A tryptophan in a surface loop marked the binding site on the target, a NadR/Ttd14 AAA domain-containing protein from Bacteroidota. The site also included aromatic and aliphatic side chains from nearby helices, together with several arginines. The binder was a helical minibinder of 76 residues. All structures and binding effects described here were computed predictions, not measurements.

Target sequence: MHKYIISGAAGTGKTTLINAINNDGTPTMPEASRQVIMHEQLTGGEGMPWKDVERFSELVFQKTMHQLKENPDAVFCDRSIIDTIAYLKFQNKPIQKELKAFPYQKYYHKQVFFALPWEKIYITDPQRPESFSYQKSLSKVLEETYLECGFELIYLPFESVENRMNFVFDKVCMTIKIK

Starting binder sequence: MSIVERFDSELREIDRRLRHAKDEGDWDELMDEFGDLLRRQIRRLEEAIENGLDTPEVREALEDAKNMLIQVLFFY

Predicted complex (target, then binder):
């Protein structure tokens, strides 16, 4: 079964949506990069994006492949290997050939649910001045990378997590019925 | 305490707490606090420059904090 990717920059409500989908009982595949970062920090490794980005990307690729094998029933993925490619592009780092050659059409549905930056939910105060600008820049690189890889983006509405989840289920249900 | 010394102390505390996080919820909360710490450091350095402490050392520290925040924001 081809899995639907849910992607977007941090702070766009993506994590809240993924948690809501999972709590509803629909299987999700967890975000690989956060698990790599946590594991490396707990074990004293260097494979964090702010320490060794090349090692980090290798570990994330390996973790993603393991997760795809271990989660055959997962319907949604919290990000994908495409997010790792976008991160490397954002950092002006080389993209390894195995990432470029990865046959993601075998594993992922061509339609990706994408959470755009949403100024209303992004808290702006004197202590957090330019963070929204960074979020918009990250979002643009993510969006462009998915498009360059041949994916179709379905933008999540600027609505509650419940409405976003219903939107996602309606789109998936329609796709299954129509073919 | 200097801006750099305060930041270094805050980083060590966050790092210590991350190594002892009990579950993913604790971990996510600590990473959010890490982002907030980076934002505060950026603000301190920007304010220092505005107040006349515009040195290569302060500007380098500012760039370093911004780069780290950008990387954290990609994932959290």
């Amino acid at each position: 079964m081809h899995k639907y990717i849910i992607s977007g920059a941090a702070g766009t409500g993506k994590t809240t949506l993924i948690n809501a989908i999972n709590n509803d009982g629909t299987p999700t595949m967890p975000e690989a990069s956060r698990q790599v970062i946590m594991h490396e920090q707990l074990t004293g490794g260097e494979g964090m994006p702010w320490k060794d980005v090349e090692r980090f990307s290798e570990l994330v690729f390996q973790k993603t492949m393991h997760q795809l094998k271990e989660n055959p029933d997962a319907v949604f993925c919290d990000r994908s290997i495409i997010d790792t490619i976008a991160y490397l592009k954002f950092q002006n780092k080389p993209i390894q050939k195995e990432l470029k050659a990865f046959p993601y059409q075998k594993y992922y549905h061509k339609q990706v649910f994408f959470a755009l930056p949403w100024e209303k939910i992004y808290i702006t105060d004197p202590q957090r001045p330019e963070s929204f600008s960074y979020q918009k820049s990250l979002s643009k690189v993510l969006e462009e990378t998915y498009l360059e890889c041949g994916f179709e983006l379905i933008y999540l509405p600027f609505e509650s997590v419940e409405n976003r989840m219903n939107f996602v289920f309606d789109k998936v249900c329609m796709t299954i019925k129509i073919k | 305490m200097s801006i750099v010394e305060r930041f270094d102390s805050e980083l060590r505390e966050i790092d210590r707490r991350l190594r002892h996080a009990k579950d993913e919820g604790d971990w996510d909360e600590l990473m959010d606090e890490f982002g907030d710490l980076l934002r505060r450091q950026i603000r301190r350095l920007e304010e220092a420059i505005e107040n006349g402490l515009d040195t290569p050392e302060v500007r380098e520290a500012l760039e370093d904090a911004k780069n780290m925040l950008i990387q954290v924001l990609f994932f959290y």

Each mutant was made from, and compared with, the best design so far, termed the template.

## Mutant 1: Q71A

Taken alone, Q71A was predicted to bind the target far more tightly than the starting design. In the binder's third helix, Gln71 had hydrogen-bonded to the target's Trp50 backbone and Tyr87, and rested against its Trp50 and Gln91. Alanine gave up these bonds and nestled against target Pro49, Trp50 and Tyr87. Binder Met31 and Phe34 now also reached Trp50, and binder Leu18 met target Gln41, although binder Ile70 left target Tyr134. The smaller side chain probably let the tryptophan loop settle closer to the binder. This mutant became the template.

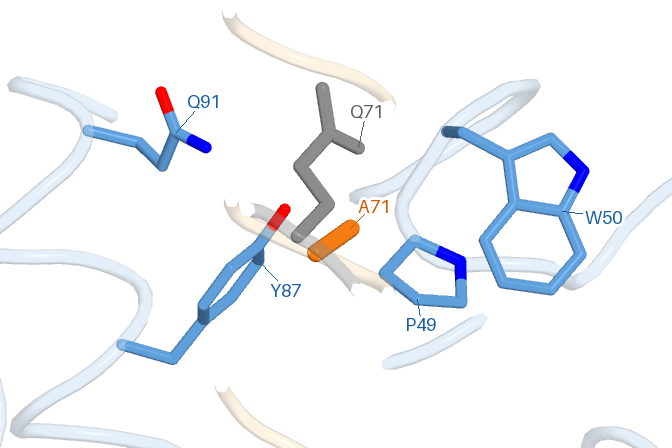
Q71A is shown with the old side chain in gray, the new one in orange, and target Pro49, Trp50, Tyr87 and Gln91 in blue. Only one of the repeated predictions is pictured each time, with dashes for its possible hydrogen bonds; some don't hold up in repeat predictions, and the text doesn't count them.

## Mutant 2: L73E

The L73E mutant was computed to bind less tightly than the template. Leu73, in the binder's third helix, had lain against target Tyr134, whereas glutamate only grazed that ring and target Ala10. The salt bridge from binder Asp36 to target Arg128 also disappeared. A carboxylate without a polar partner was plausibly a poor exchange for a nonpolar contact, and the change was discarded.

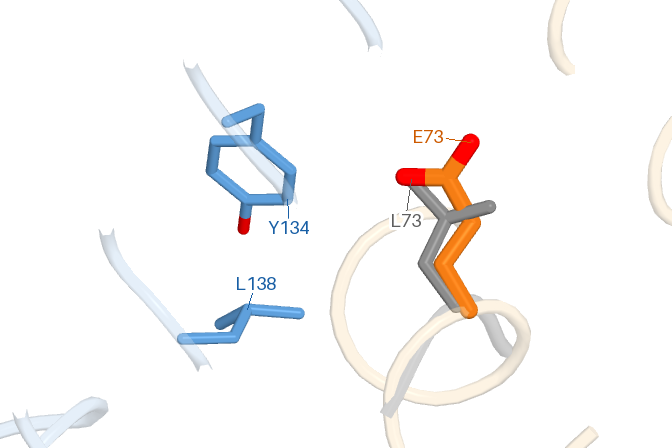
L73E is shown beside target Tyr134 and Leu138.

## Mutant 3: F34Y+L73F

Relative to the template, F34Y+L73F was predicted to bind far worse. Both binder positions kept their partners: residue 34, in the second helix, still met target Trp50, and residue 73 still met target Tyr134. Other contacts shifted, however, and binder Phe75 lost both its backbone hydrogen bond to target Arg34 and its contact with target Ile37. The added bulk may have displaced the binder, but neither change could be blamed individually. Neither was kept.

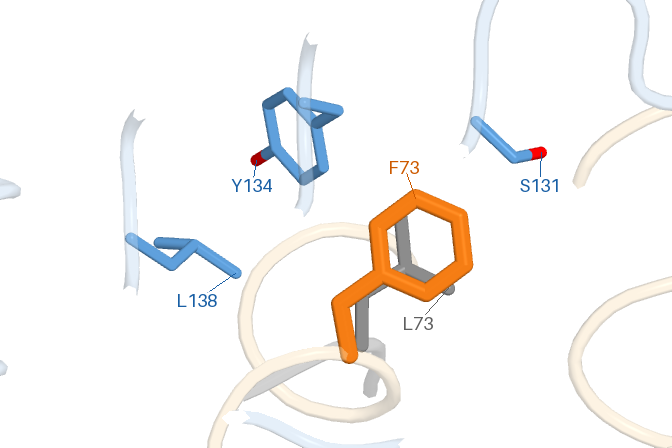
L73F is shown with target Ser131, Tyr134 and Leu138.

## Mutant 4: F75L

In the model, F75L seemed to hurt binding severely. At the end of the binder's third helix, Phe75 had occupied a pocket formed by target Ser33, Ile37, Pro49, Phe56 and Tyr87. Leucine retained most of these neighbours but lost Ile37 and the backbone hydrogen bond to target Arg34, while binder Met31 parted from target Trp50. Leucine presumably filled this partly aromatic pocket less well than a broad ring, and new polar contacts to Arg34 did not compensate. The template kept Phe75.

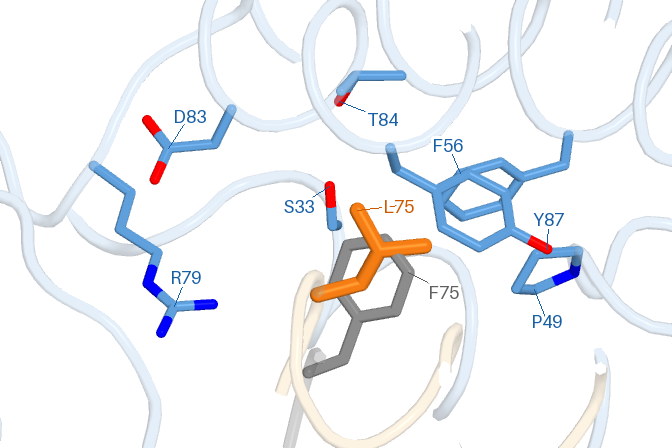
F75L is shown among target residues including Ser33, Pro49, Phe56 and Tyr87.

## Mutant 5: E46R

The E46R mutant was expected to bind about as tightly as the template. Neither glutamate nor arginine at this position in the binder's second helix made a lasting contact with the target, consistent with the charge reversal having little effect. The template was unchanged.

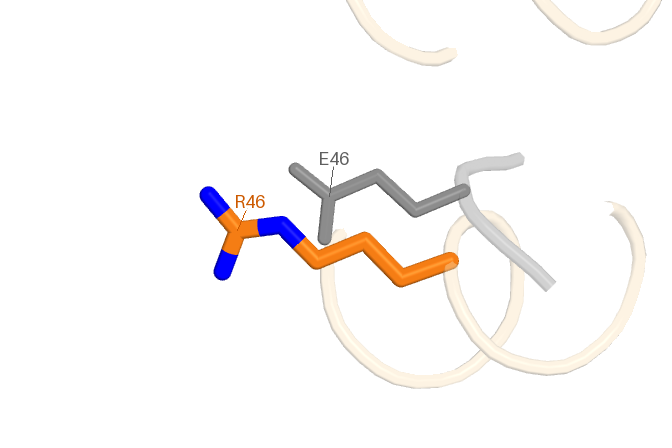
E46R is shown, with no target residue close enough to be drawn.

## Mutant 6: L53D

When introduced into the binder, L53D had no appreciable effect on predicted binding. The position lay in a binder loop, where neither leucine nor aspartate steadily engaged the target. The change was not retained.

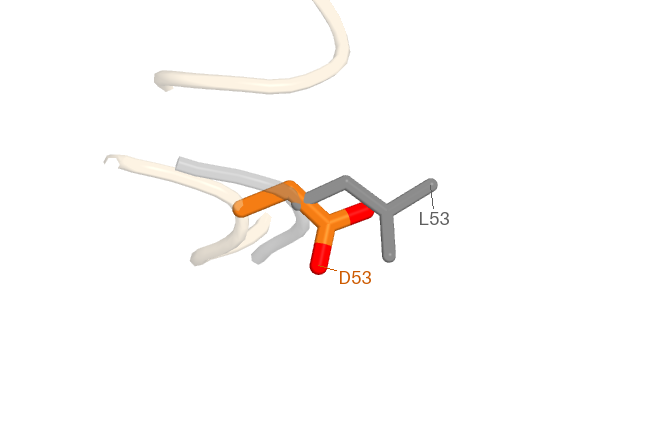
L53D is shown without target residues, none being near enough to draw.

## Mutant 7: E46R+Y76A

Taken together, E46R+Y76A gave tighter predicted binding than the template. Binder Arg46 now formed a salt bridge with target Glu130. At the binder's C-terminus, Tyr76 had leaned on target Arg34, whereas Ala76 hydrogen-bonded to it through the backbone. New salt bridges joined binder Glu24 to target Arg34 and binder Asp15 to target Lys51, although hydrogen bonds from binder Asp15 and Arg39 to target Gln41 and Ser131, respectively, were lost.

Removing the ring may have opened Arg34 to better polar partners. The neutrality of E46R alone pointed to Y76A or to cooperation between the changes, but Y76A was not tested separately. Both were carried into the new template.

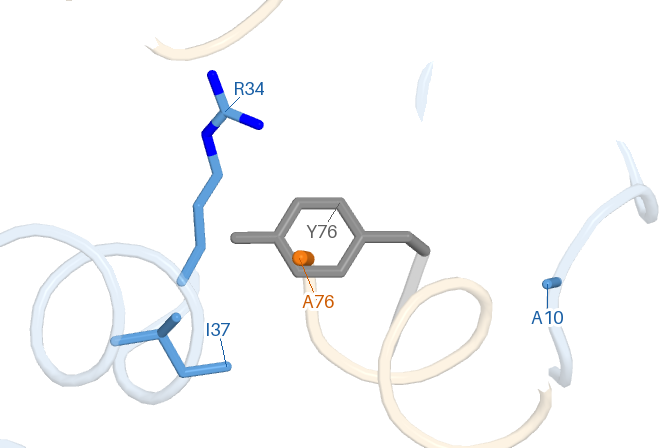
Y76A is shown with target Ala10, Arg34 and Ile37.

## Mutant 8: I70M

The I70M mutant was computed to bind about as tightly as the template. Ile70, in the binder's third helix, contacted target Phe90 and Tyr134; methionine preserved both contacts and extended to target Leu138. This patch apparently accepted either nonpolar side chain, with no benefit from the longer reach. Isoleucine was retained.

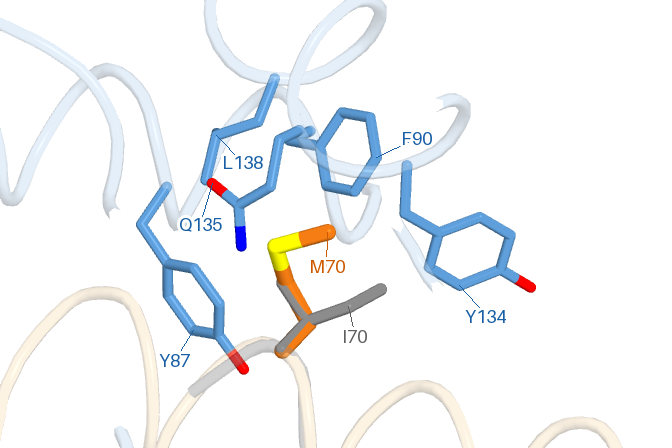
I70M is shown with target residues including Phe90, Tyr134 and Leu138.

## Mutant 9: F74Q

Relative to the template, F74Q was predicted to bind much the same. Phe74, in the binder's third helix, had been surrounded by target Ala9, Arg79, Asp83, Tyr87, Leu138 and Leu142. Glutamine kept the Leu138 contact and the backbone hydrogen bond to Arg79, and added a hydrogen bond to the backbone of target Ala10. That bond may have offset the lost packing, though the contacts did not fully explain such tolerance. The change was not adopted.

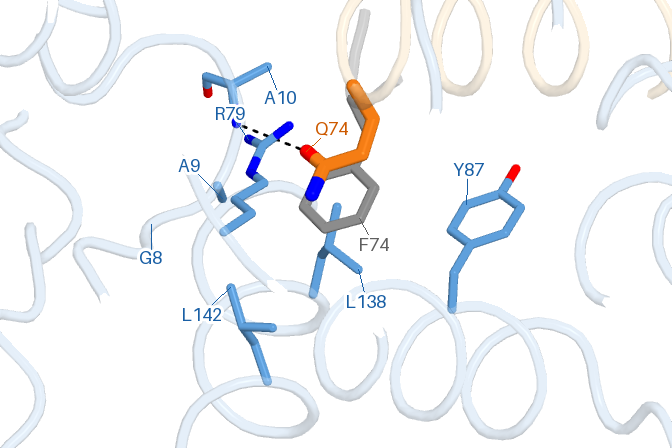
F74Q is shown with target residues including Ala10, Arg79, Tyr87 and Leu138.

## Mutant 10: L73E

On the current template, L73E appeared neutral for modelled binding. Here binder Leu73 only brushed target Ala10 and Ser131, and glutamate hydrogen-bonded to target Ser131 and Gln135. Unlike in mutant 2, there was little packing to lose and the carboxylate found partners, which probably explained why the same change fared differently. Leucine remained in place.

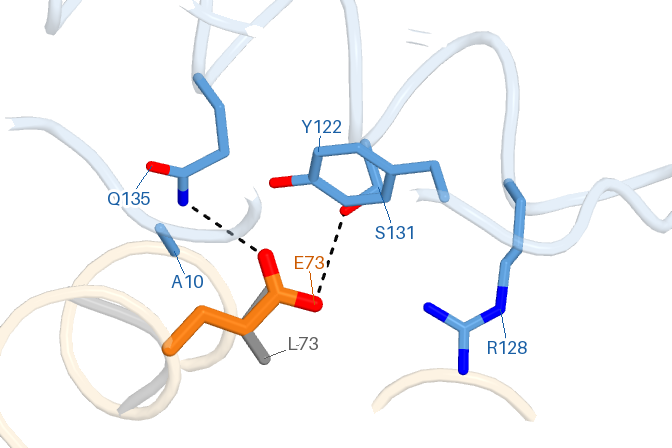
L73E is shown with target residues including Ala10, Ser131 and Gln135.

## Mutant 11: D28A

The D28A mutant was expected to hold the target about as tightly as the template did. Asp28, in the binder's second helix, had formed a salt bridge with target Arg34, which alanine scarcely reached. The bridge may have been dispensable because binder Glu24 and the Ala76 backbone also engaged that arginine. The template kept aspartate.

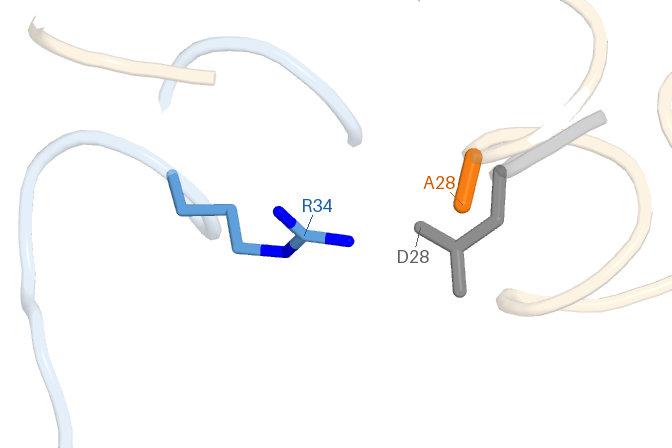
D28A is shown beside target Arg34.

## Mutant 12: D8N

Introducing D8N left predicted binding essentially unchanged. Neither the acid nor the amide at this position in the binder's first helix had a persistent target partner, and the change was set aside.

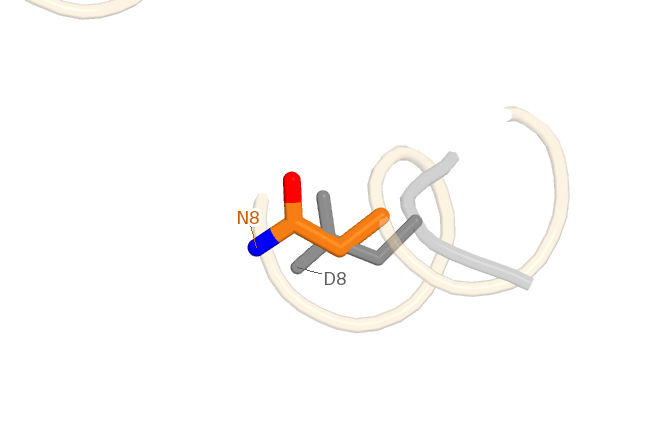
D8N is shown, with no target residue within drawing distance.

## Mutant 13: D36A

On its own, D36A was predicted to bind about as well as the template. Alanine removed the salt bridge between Asp36, in the binder's second helix, and target Arg128, and made no stable contact in its place. Ion pairs often barely repay the cost of shedding water, which may have applied here. The change was not carried forward.

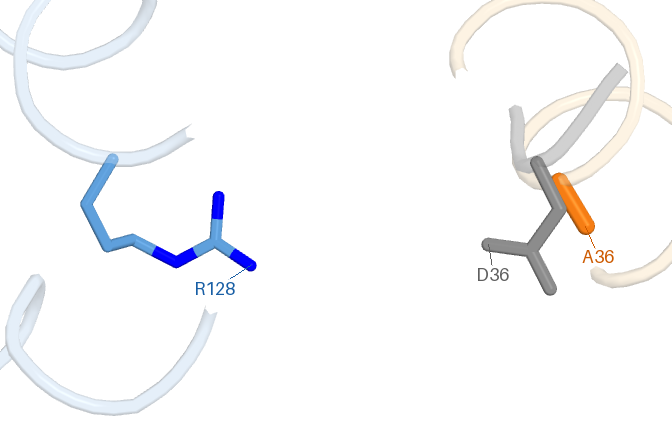
D36A is shown beside target Arg128.

## Mutant 14: K66L

The K66L mutant was computed to bind far less tightly than the template. Lys66, in the binder's third helix, had lain against target Tyr134, but leucine made only glancing contact. Binder Ile70 also lost Tyr134, and binder Asn67 lost its hydrogen bond to target Gln91. Lysine's long methylene chain, and perhaps its charge, probably suited the aromatic ring better than a shorter, branched side chain. Lysine was retained.

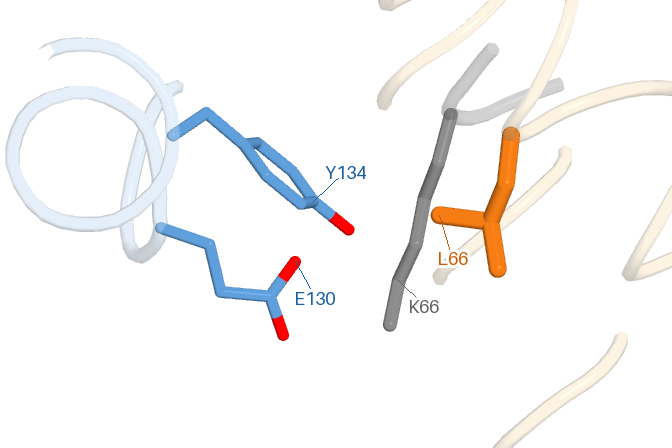
K66L is shown with target Glu130 and Tyr134.

## Mutant 15: L73E+A76Y

Relative to the template, L73E+A76Y was predicted to bind far worse. Binder Glu73 only skimmed target Ala10 and Tyr134, without the hydrogen bonds seen in mutant 10. The restored binder Tyr76 rested on target Arg34 in place of the backbone hydrogen bond, and binder Glu24 and Trp27 both lost that arginine. Because L73E alone had been neutral on this template, the tyrosine was the likelier cause, possibly in combination with the glutamate. Both changes were discarded.

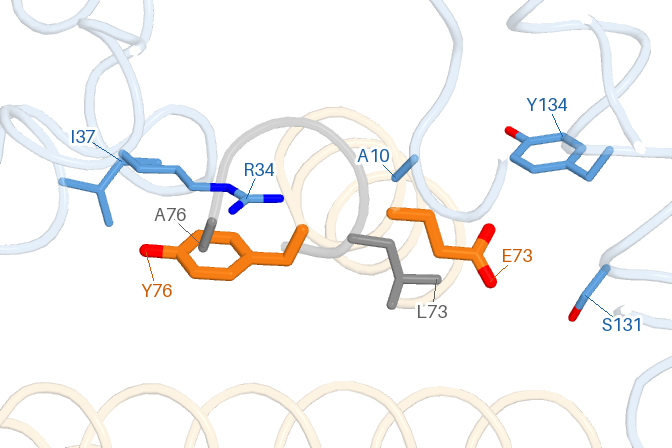
L73E+A76Y is shown with target Ala10, Arg34, Ile37, Ser131 and Tyr134.

## The final design and the target's preferences

The best design was mutant 7, which carried E46R+Q71A+Y76A and was predicted to bind far better than the starting design, with a confidently modelled interface.

Final binder sequence: MSIVERFDSELREIDRRLRHAKDEGDWDELMDEFGDLLRRQIRRLREAIENGLDTPEVREALEDAKNMLIAVLFFA

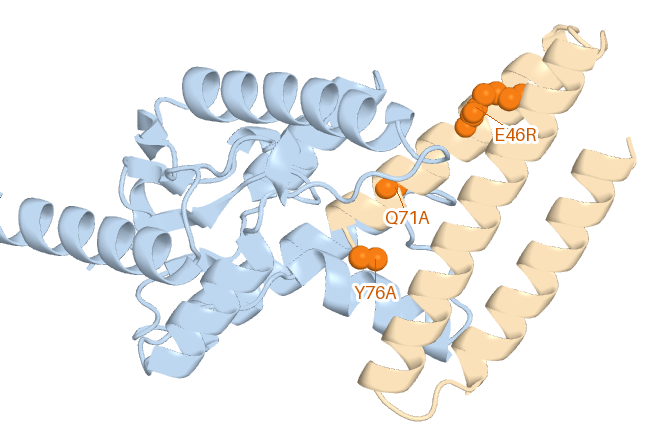
The final complex is shown with the target in pale blue, the binder in pale orange, and the side chains changed by E46R+Q71A+Y76A as orange spheres.

The predictions favored an interface carried mainly by the binder's third helix. They favored a small side chain at binder position 71, with nearby nonpolar residues gathered around target Trp50; phenylalanine at 75, in the pocket lined by target Pro49, Phe56 and Tyr87; and lysine at 66, against target Tyr134. Alanine at binder position 76, beside target Arg34, was favored in combination with arginine at 46, opposite target Glu130.

Binder position 70 tolerated methionine and 74 tolerated glutamine, while the salt bridges of binder Asp28 and Asp36 were individually dispensable. Glutamate at 73 was tolerated only where it found hydrogen-bond partners. The predictions argued against glutamine at 71, leucine at 66 or 75, enlarging 34 and 73 together and, by inference, a bulky tyrosine at the binder's C-terminus.